Side-chain substitutions in a minibinder against a thiol-disulfide oxidoreductase

The target was a thiol-disulfide oxidoreductase from Plakobranchidae, possibly a single domain of it: MFSADYNSEKRKPNRTTRVLYDGECKMCKVEIAGLKWLAQGKPNVEFVDITSVEYEPALYSGVTYEQAMKEMHVVGPQGQIYRQGDAIRQMYRVSGLGWLASATELPGIKDICDRMYVRFAHYRLRKAFARCDSESDRCSIKLHQLREKMKDTT

The starting design was a 64-residue minibinder: MKKKKKKKEAKELSKDMFLFLRKVLEEAKKRGASSKQVAFVLRIFAIMEKVMKIDLAEEEEEEQ

The site was mostly helical, with a hydrophobic middle and a basic edge formed by target R115, R119, R126 and K127. Binder helix 1 lay along target W99, L100, A103, I109, I112 and M116. Binder helix 2 ran from target W37, L38 and L97, past target M27 and F120, to Y123 and the basic edge. All structures and binding effects described here were predicted by a model, and none was observed in an experiment.

1. The first variant changed D to E at position 16 in helix 1, A to N at 33 in the loop, and F to M at 40 and E to D at 58 in helix 2. The calculation disfavored it relative to the start, and it could not be placed reliably on the target. Binder F40 had sat among target E31, G34, L35, L38, Y92 and L97, where flexible methionine may have been a poor substitute for a flat ring.

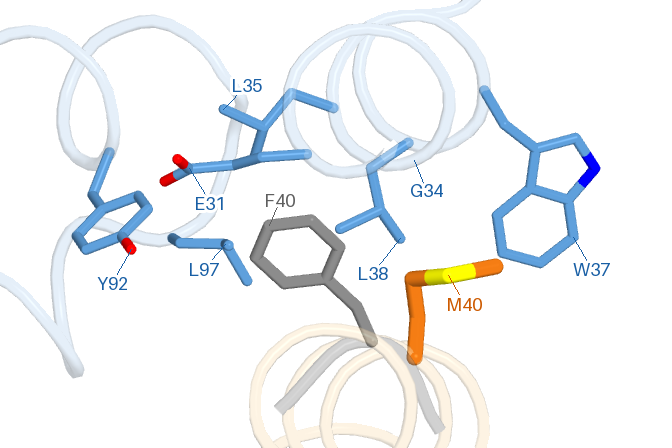
F to M at binder position 40, with the old side chain gray, the new one orange, and target residues including L35, L38 and Y92 blue. The close-ups each come from a single predicted structure, whose polar contacts are dashed; the text goes by what most predictions agree on, which may be fewer bonds.

2. This variant combined E to M at position 27 in helix 1 with Q to N at 37, R to F at 43 and E to W at 59 in helix 2. Predicted affinity was lower than for the start. Binder M27 still met target A103 and F43 rested on target V30, but the shorter N37 lost the hydrogen bonds to target W99 and the G96 backbone. Binder W59 also gave up a salt bridge to target R119, and these polar losses may have outweighed the added packing.

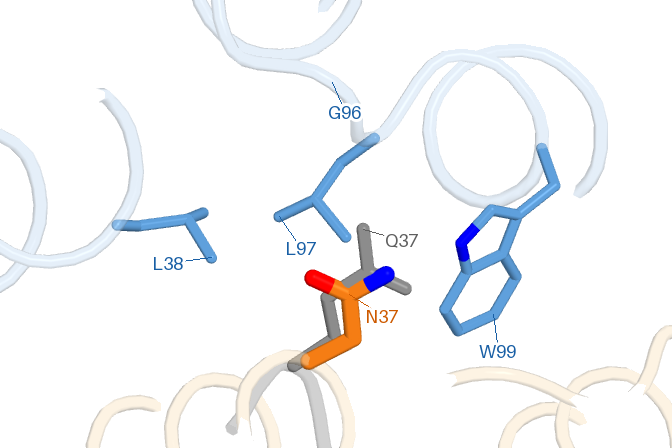
Q to N at binder position 37, beside target G96, L97 and W99.

3. In helix 1, L to D at position 13 and K to M at 23 were expected to hurt, so the start remained the running best. Binder D13 gained salt bridges to target R115 and R119, but binder E59 lost its own to R119. Binder M23 left target I109 and only grazed L106. The new charge pairing may have partly just displaced an existing one.

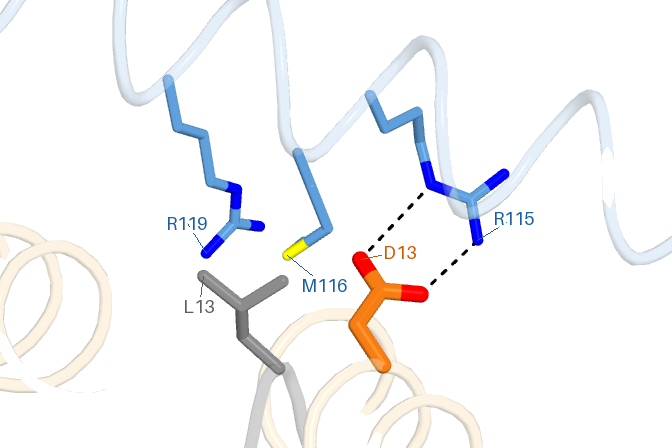
L to D at binder position 13, with target R115, M116 and R119.

4. Next came E to M at position 27 in helix 1, with R to Q at 43, I to V at 54 and E to R at 59 in helix 2. The calculation favored this variant, which became the running best. Binder M27 reached target W99 as well as A103, a nonpolar surface that plausibly suited it better than glutamate, although the same substitution had not rescued variant 2. Binder positions 43 and 54 kept their contacts, while R59 traded a salt bridge for a like charge near target R119, a cost the combination apparently absorbed.

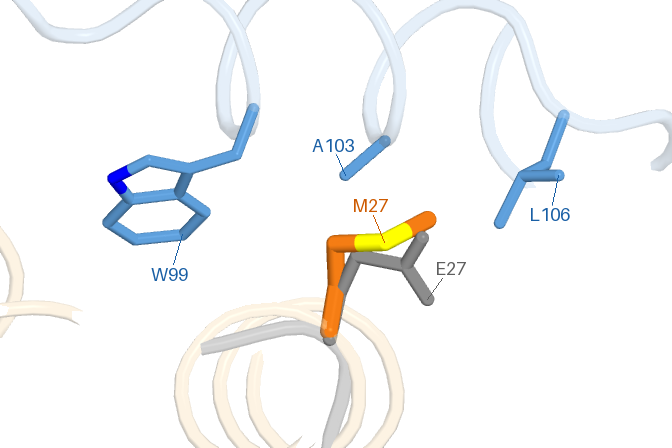
E to M at binder position 27, near target W99, A103 and L106.

5. With A to Y at position 28 in helix 1 and F to Q at 40 in helix 2, the design was less likely to bind, by the model. Binder Y28 stayed against target W99. Binder Q40 formed hydrogen bonds to target W99 and the G96 backbone but, of the ring's partners, retained only L97. The pose shifted and binder V24 and R31 left target W99, suggesting that the new hydrogen bonds did not repay the lost packing.

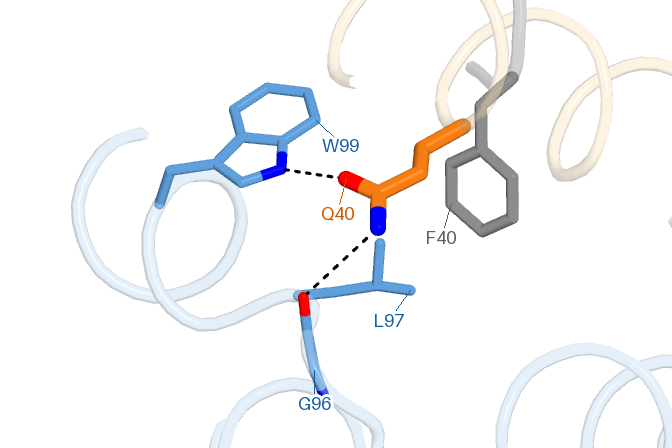
F to Q at binder position 40, with target G96, L97 and W99 and the old binder laid onto the new pose.

6. The substitutions were L to I at position 19 in helix 1 and V to N at 51 in helix 2. Predicted affinity was higher, and both were carried forward. Binder residue 19 moved from target I109 to I112, while N51 kept target Y123 but released M27 and F120. Elsewhere, binder D16 gained a salt bridge to target R119 and binder I44 reached target M27 and V30. Other contacts were lost, so any benefit may have come from a general resettling.

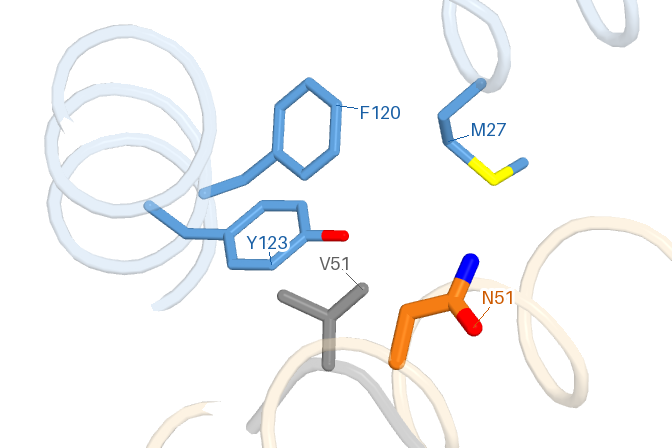
V to N at binder position 51, alongside target M27, F120 and Y123.

7. In and around the loop, this variant changed R to F at position 31, A to L at 33, K to W at 36 and F to I at 40. It was strongly disfavored by the calculation, and no dependable bound arrangement emerged. Binder R31 and A33 had flanked target W99, and K36 had lain on target W37 and L38. Added bulk there, or a branched side chain replacing the binder's F40 ring, could have spoiled the fit.

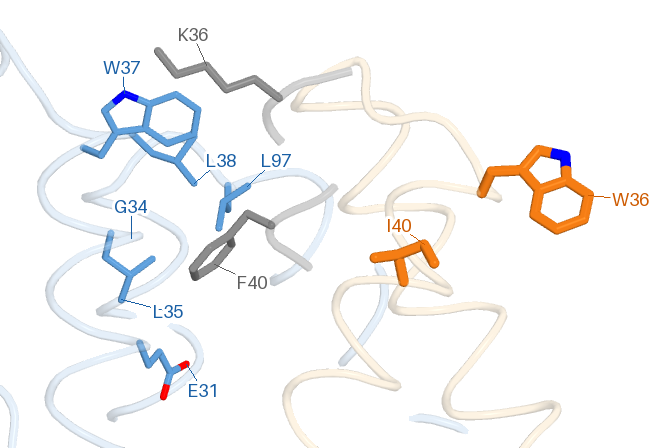
K to W at binder position 36 and F to I at 40, laid onto the earlier pose near target L35, W37 and L38.

8. Helix 1 took E to N at position 12, F to V at 20 and V to L at 24, and helix 2 took V to A at 41. Predicted affinity was far lower. Binder residue 20 exchanged target T104 and C113 for I112, L24 left target W99 and L100 for A103 and I109, and A41 lost target L100. Binder D16 also lost its salt bridges. The core remained hydrophobic, so side-chain size and shape probably mattered.

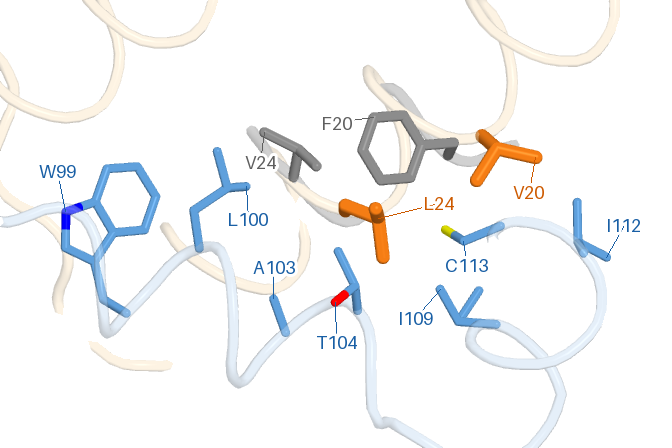
F to V at binder position 20 and V to L at 24, among target W99, L100, I109, I112 and C113.

9. Here F to L at position 20 in helix 1 joined Q to K at 37, I to F at 47 and M to L at 52 in helix 2. Predicted affinity was about the same, and variant 6 remained the running best. Binder L20 kept target C113 but lost T104, and K37 kept the hydrogen bond to target G96 but not to W99. Binder F47 added target F120, while L52 exchanged target Y123 for M116. Gains and losses may have cancelled.

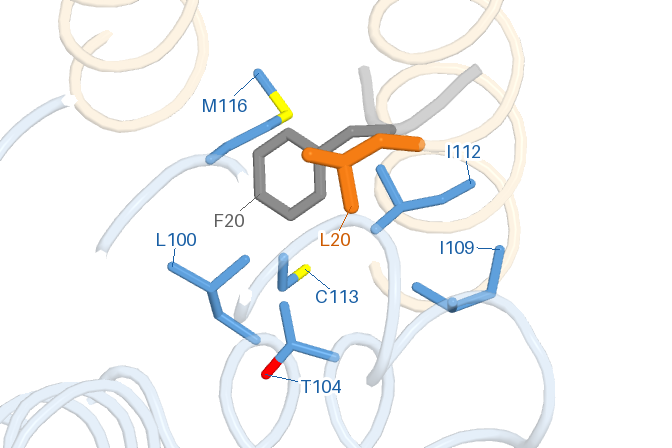
F to L at binder position 20, with target T104, I109 and C113.

10. The changes were E to D at position 12 and F to Y at 20 in helix 1, and F to S at 40 and I to A at 44 in helix 2. Together they were expected to hurt greatly. In a shifted pose, binder S40 and A44 left their former partners for target W37, with A44 also meeting L38, and binder Y20 moved to target I112 and M116. Shrinking neighboring hydrophobic side chains probably removed support for helix 2.

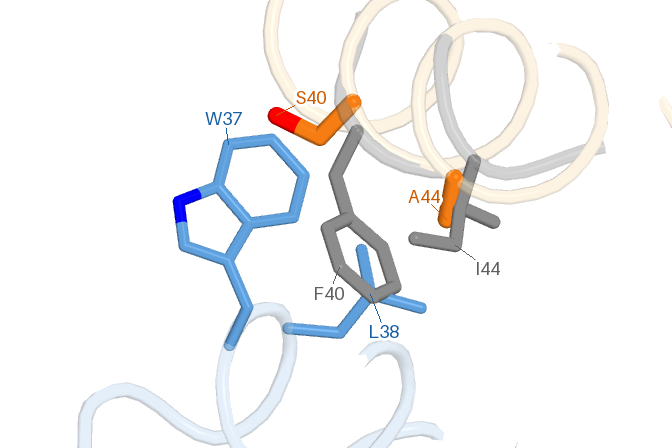
F to S at binder position 40 and I to A at 44, near target W37 and L38, with the old binder laid onto the new pose.

11. This variant carried K to A at position 23 in helix 1, with I to F at 44, I to L at 47 and M to L at 52 in helix 2. By the model it was more likely to bind, and it became the running best. Binder F44 lay against target M27 and E31, L47 kept target M27, and L52 kept target R119 and Y123. Binder A23 held target I109 but released L106, which binder M27 now reached along with S102. Trimming the lysine may have made room for that methionine, and the new ring may have offset binder F40's loss of target L35 and L97, but no substitution was tested alone.

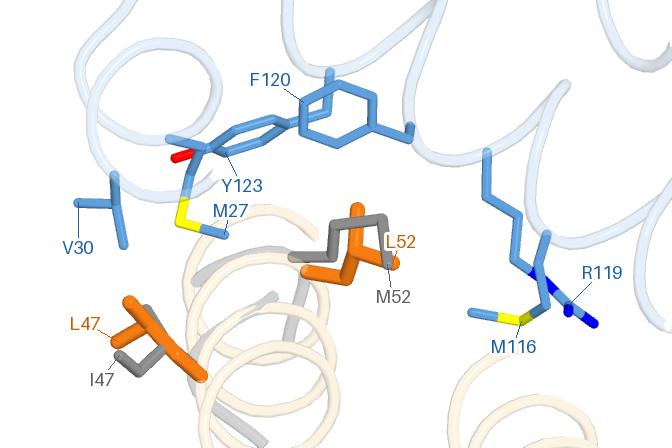
M to L at binder position 52 and I to L at 47, with target M27, R119, F120 and Y123.

12. Changing K to E at position 29 in helix 1 and Q to E at 37 in helix 2 left predicted affinity essentially unchanged, and neither was kept. Binder residue 29 had no lasting target contact in either form. Binder E37 could still accept a hydrogen bond from target W99 but lost the one to the G96 backbone, probably because a carboxylate lacks glutamine's donor group.

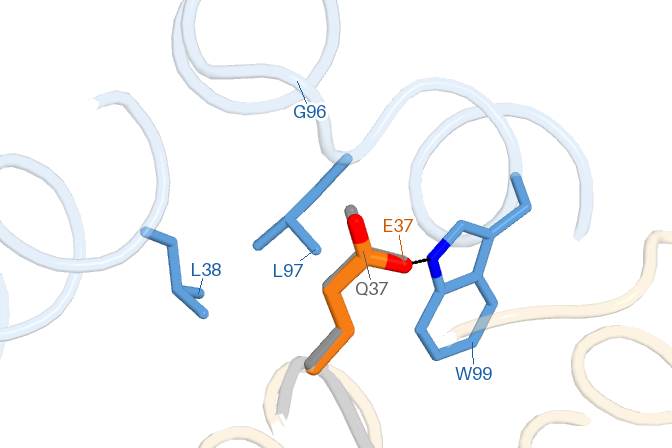
Q to E at binder position 37, beside target G96, L97 and W99.

13. In this variant, I to K at position 19 in helix 1 accompanied K to E at 36, R to M at 59 and E to A at 61 in helix 2. The calculation disfavored it heavily. Binder K19 brought a charged side chain against hydrophobic target I109 and I112, and E36 lost target L38. Binder D16 also lost its salt bridge to target R119. These costs may have outweighed removing binder R59's like charge beside target R126.

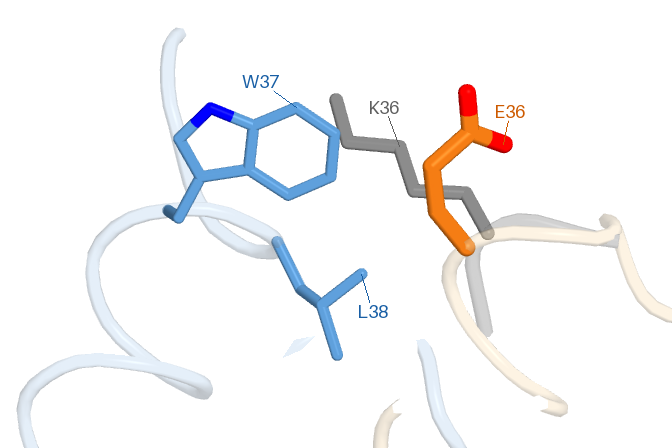
K to E at binder position 36, next to target W37 and L38.

14. The next set was F to R at position 20 and M to R at 27 in helix 1, A to K at 33 in the loop, and E to A at 58 in helix 2. The model made binding far less likely and left the binder's placement uncertain. Binder F20 had covered target I109 and C113, and binder M27 and A33 had touched target W99, surfaces where charges were probably costly to bury. Alanine also could not replace binder E58's salt bridge to target K127.

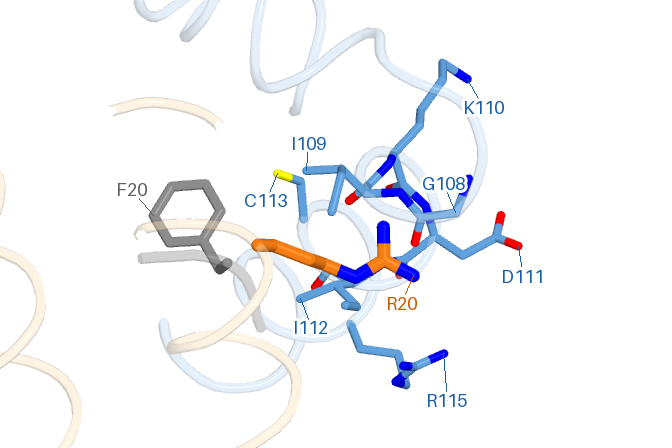
F to R at binder position 20, laid onto the earlier pose near target I109, I112 and C113.

15. Two helix 2 substitutions, Q to E at position 37 and Q to D at 43, were expected neither to help nor to hurt, and were not carried forward. Binder E37 again kept target L97 and the hydrogen bond to W99, while residue 43 had no stable partner. Together with variant 12, this suggested that the bond to the target G96 backbone was dispensable.

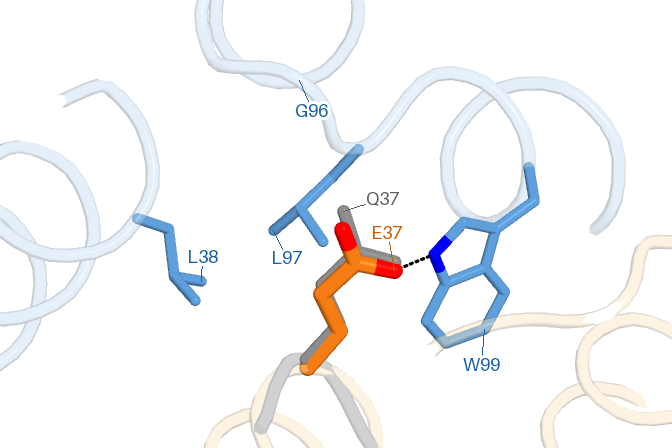
Q to E at binder position 37, with target L38, G96, L97 and W99.

16. Helix 1 received L to M at position 13 and V to A at 24, and helix 2 received F to Y at 40 and E to P at 58. Predicted affinity was much lower than for the running best. Binder M13 kept its partners, but A24 only brushed target W99, L100 and A103, and Y40 brought a hydroxyl group among target L35, L38 and L97. Binder P58 lost the salt bridge to target K127 and may have strained the helix. Any of those three could have contributed.

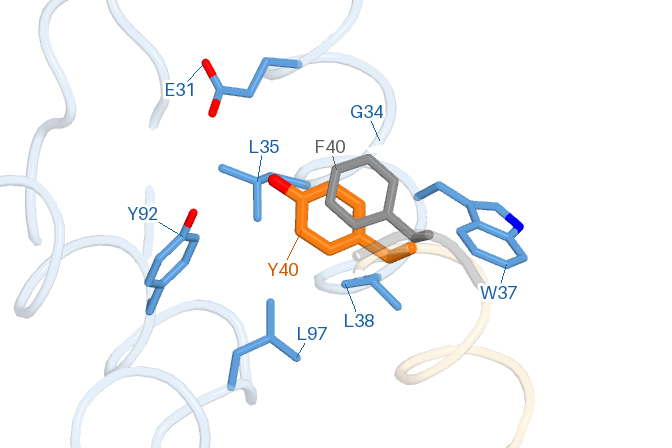
F to Y at binder position 40, among target G34, L35, L38 and L97.

The overall best was variant 11, which included the substitutions from variants 4 and 6 and was strongly favored over the start by the calculation: MKKKKKKKEAKELSKDMFIFLRAVLEMAKKRGASSKQVAFVLQFFALMEKNLKVDLAEREEEEQ

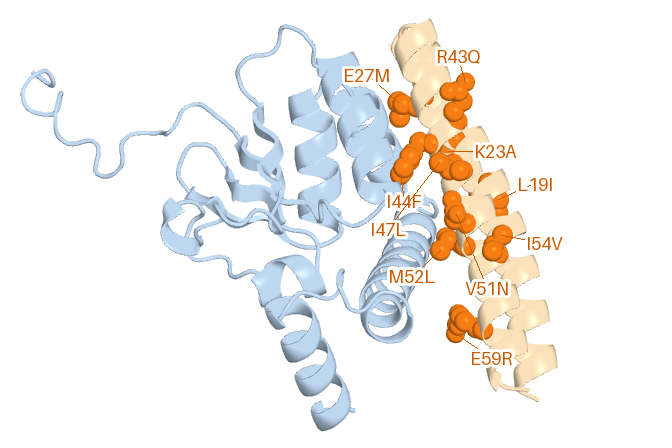
The whole final complex, with the target pale blue, the binder pale orange, and side chains that differ from the start as orange spheres.

The predictions favored a closely fitted hydrophobic core, though grouped substitutions made each position's role an inference. In binder helix 1, this meant phenylalanine at 20 against target C113, with leucine tolerated in one combination, along with valine at 24 and methionine at 27 around target W99. Isoleucine at 19 and alanine at 23 faced target I112 and I109. In binder helix 2, it meant phenylalanine at 40 by target G34 and L38, phenylalanine at 44 and leucine at 47 over target M27, and leucine at 52 by target Y123.

Around that core, the favored binder paired D16, D55 and E58 with the target's basic edge and kept alanine at 33 and lysine at 36. Binder position 37 accepted glutamine, glutamate or lysine, each long enough to retain a hydrogen bond. The predictions argued against replacing binder F40, resizing V24, enlarging A33, or placing charges at binder positions 19, 20 and 27, where the target offered a largely nonpolar surface.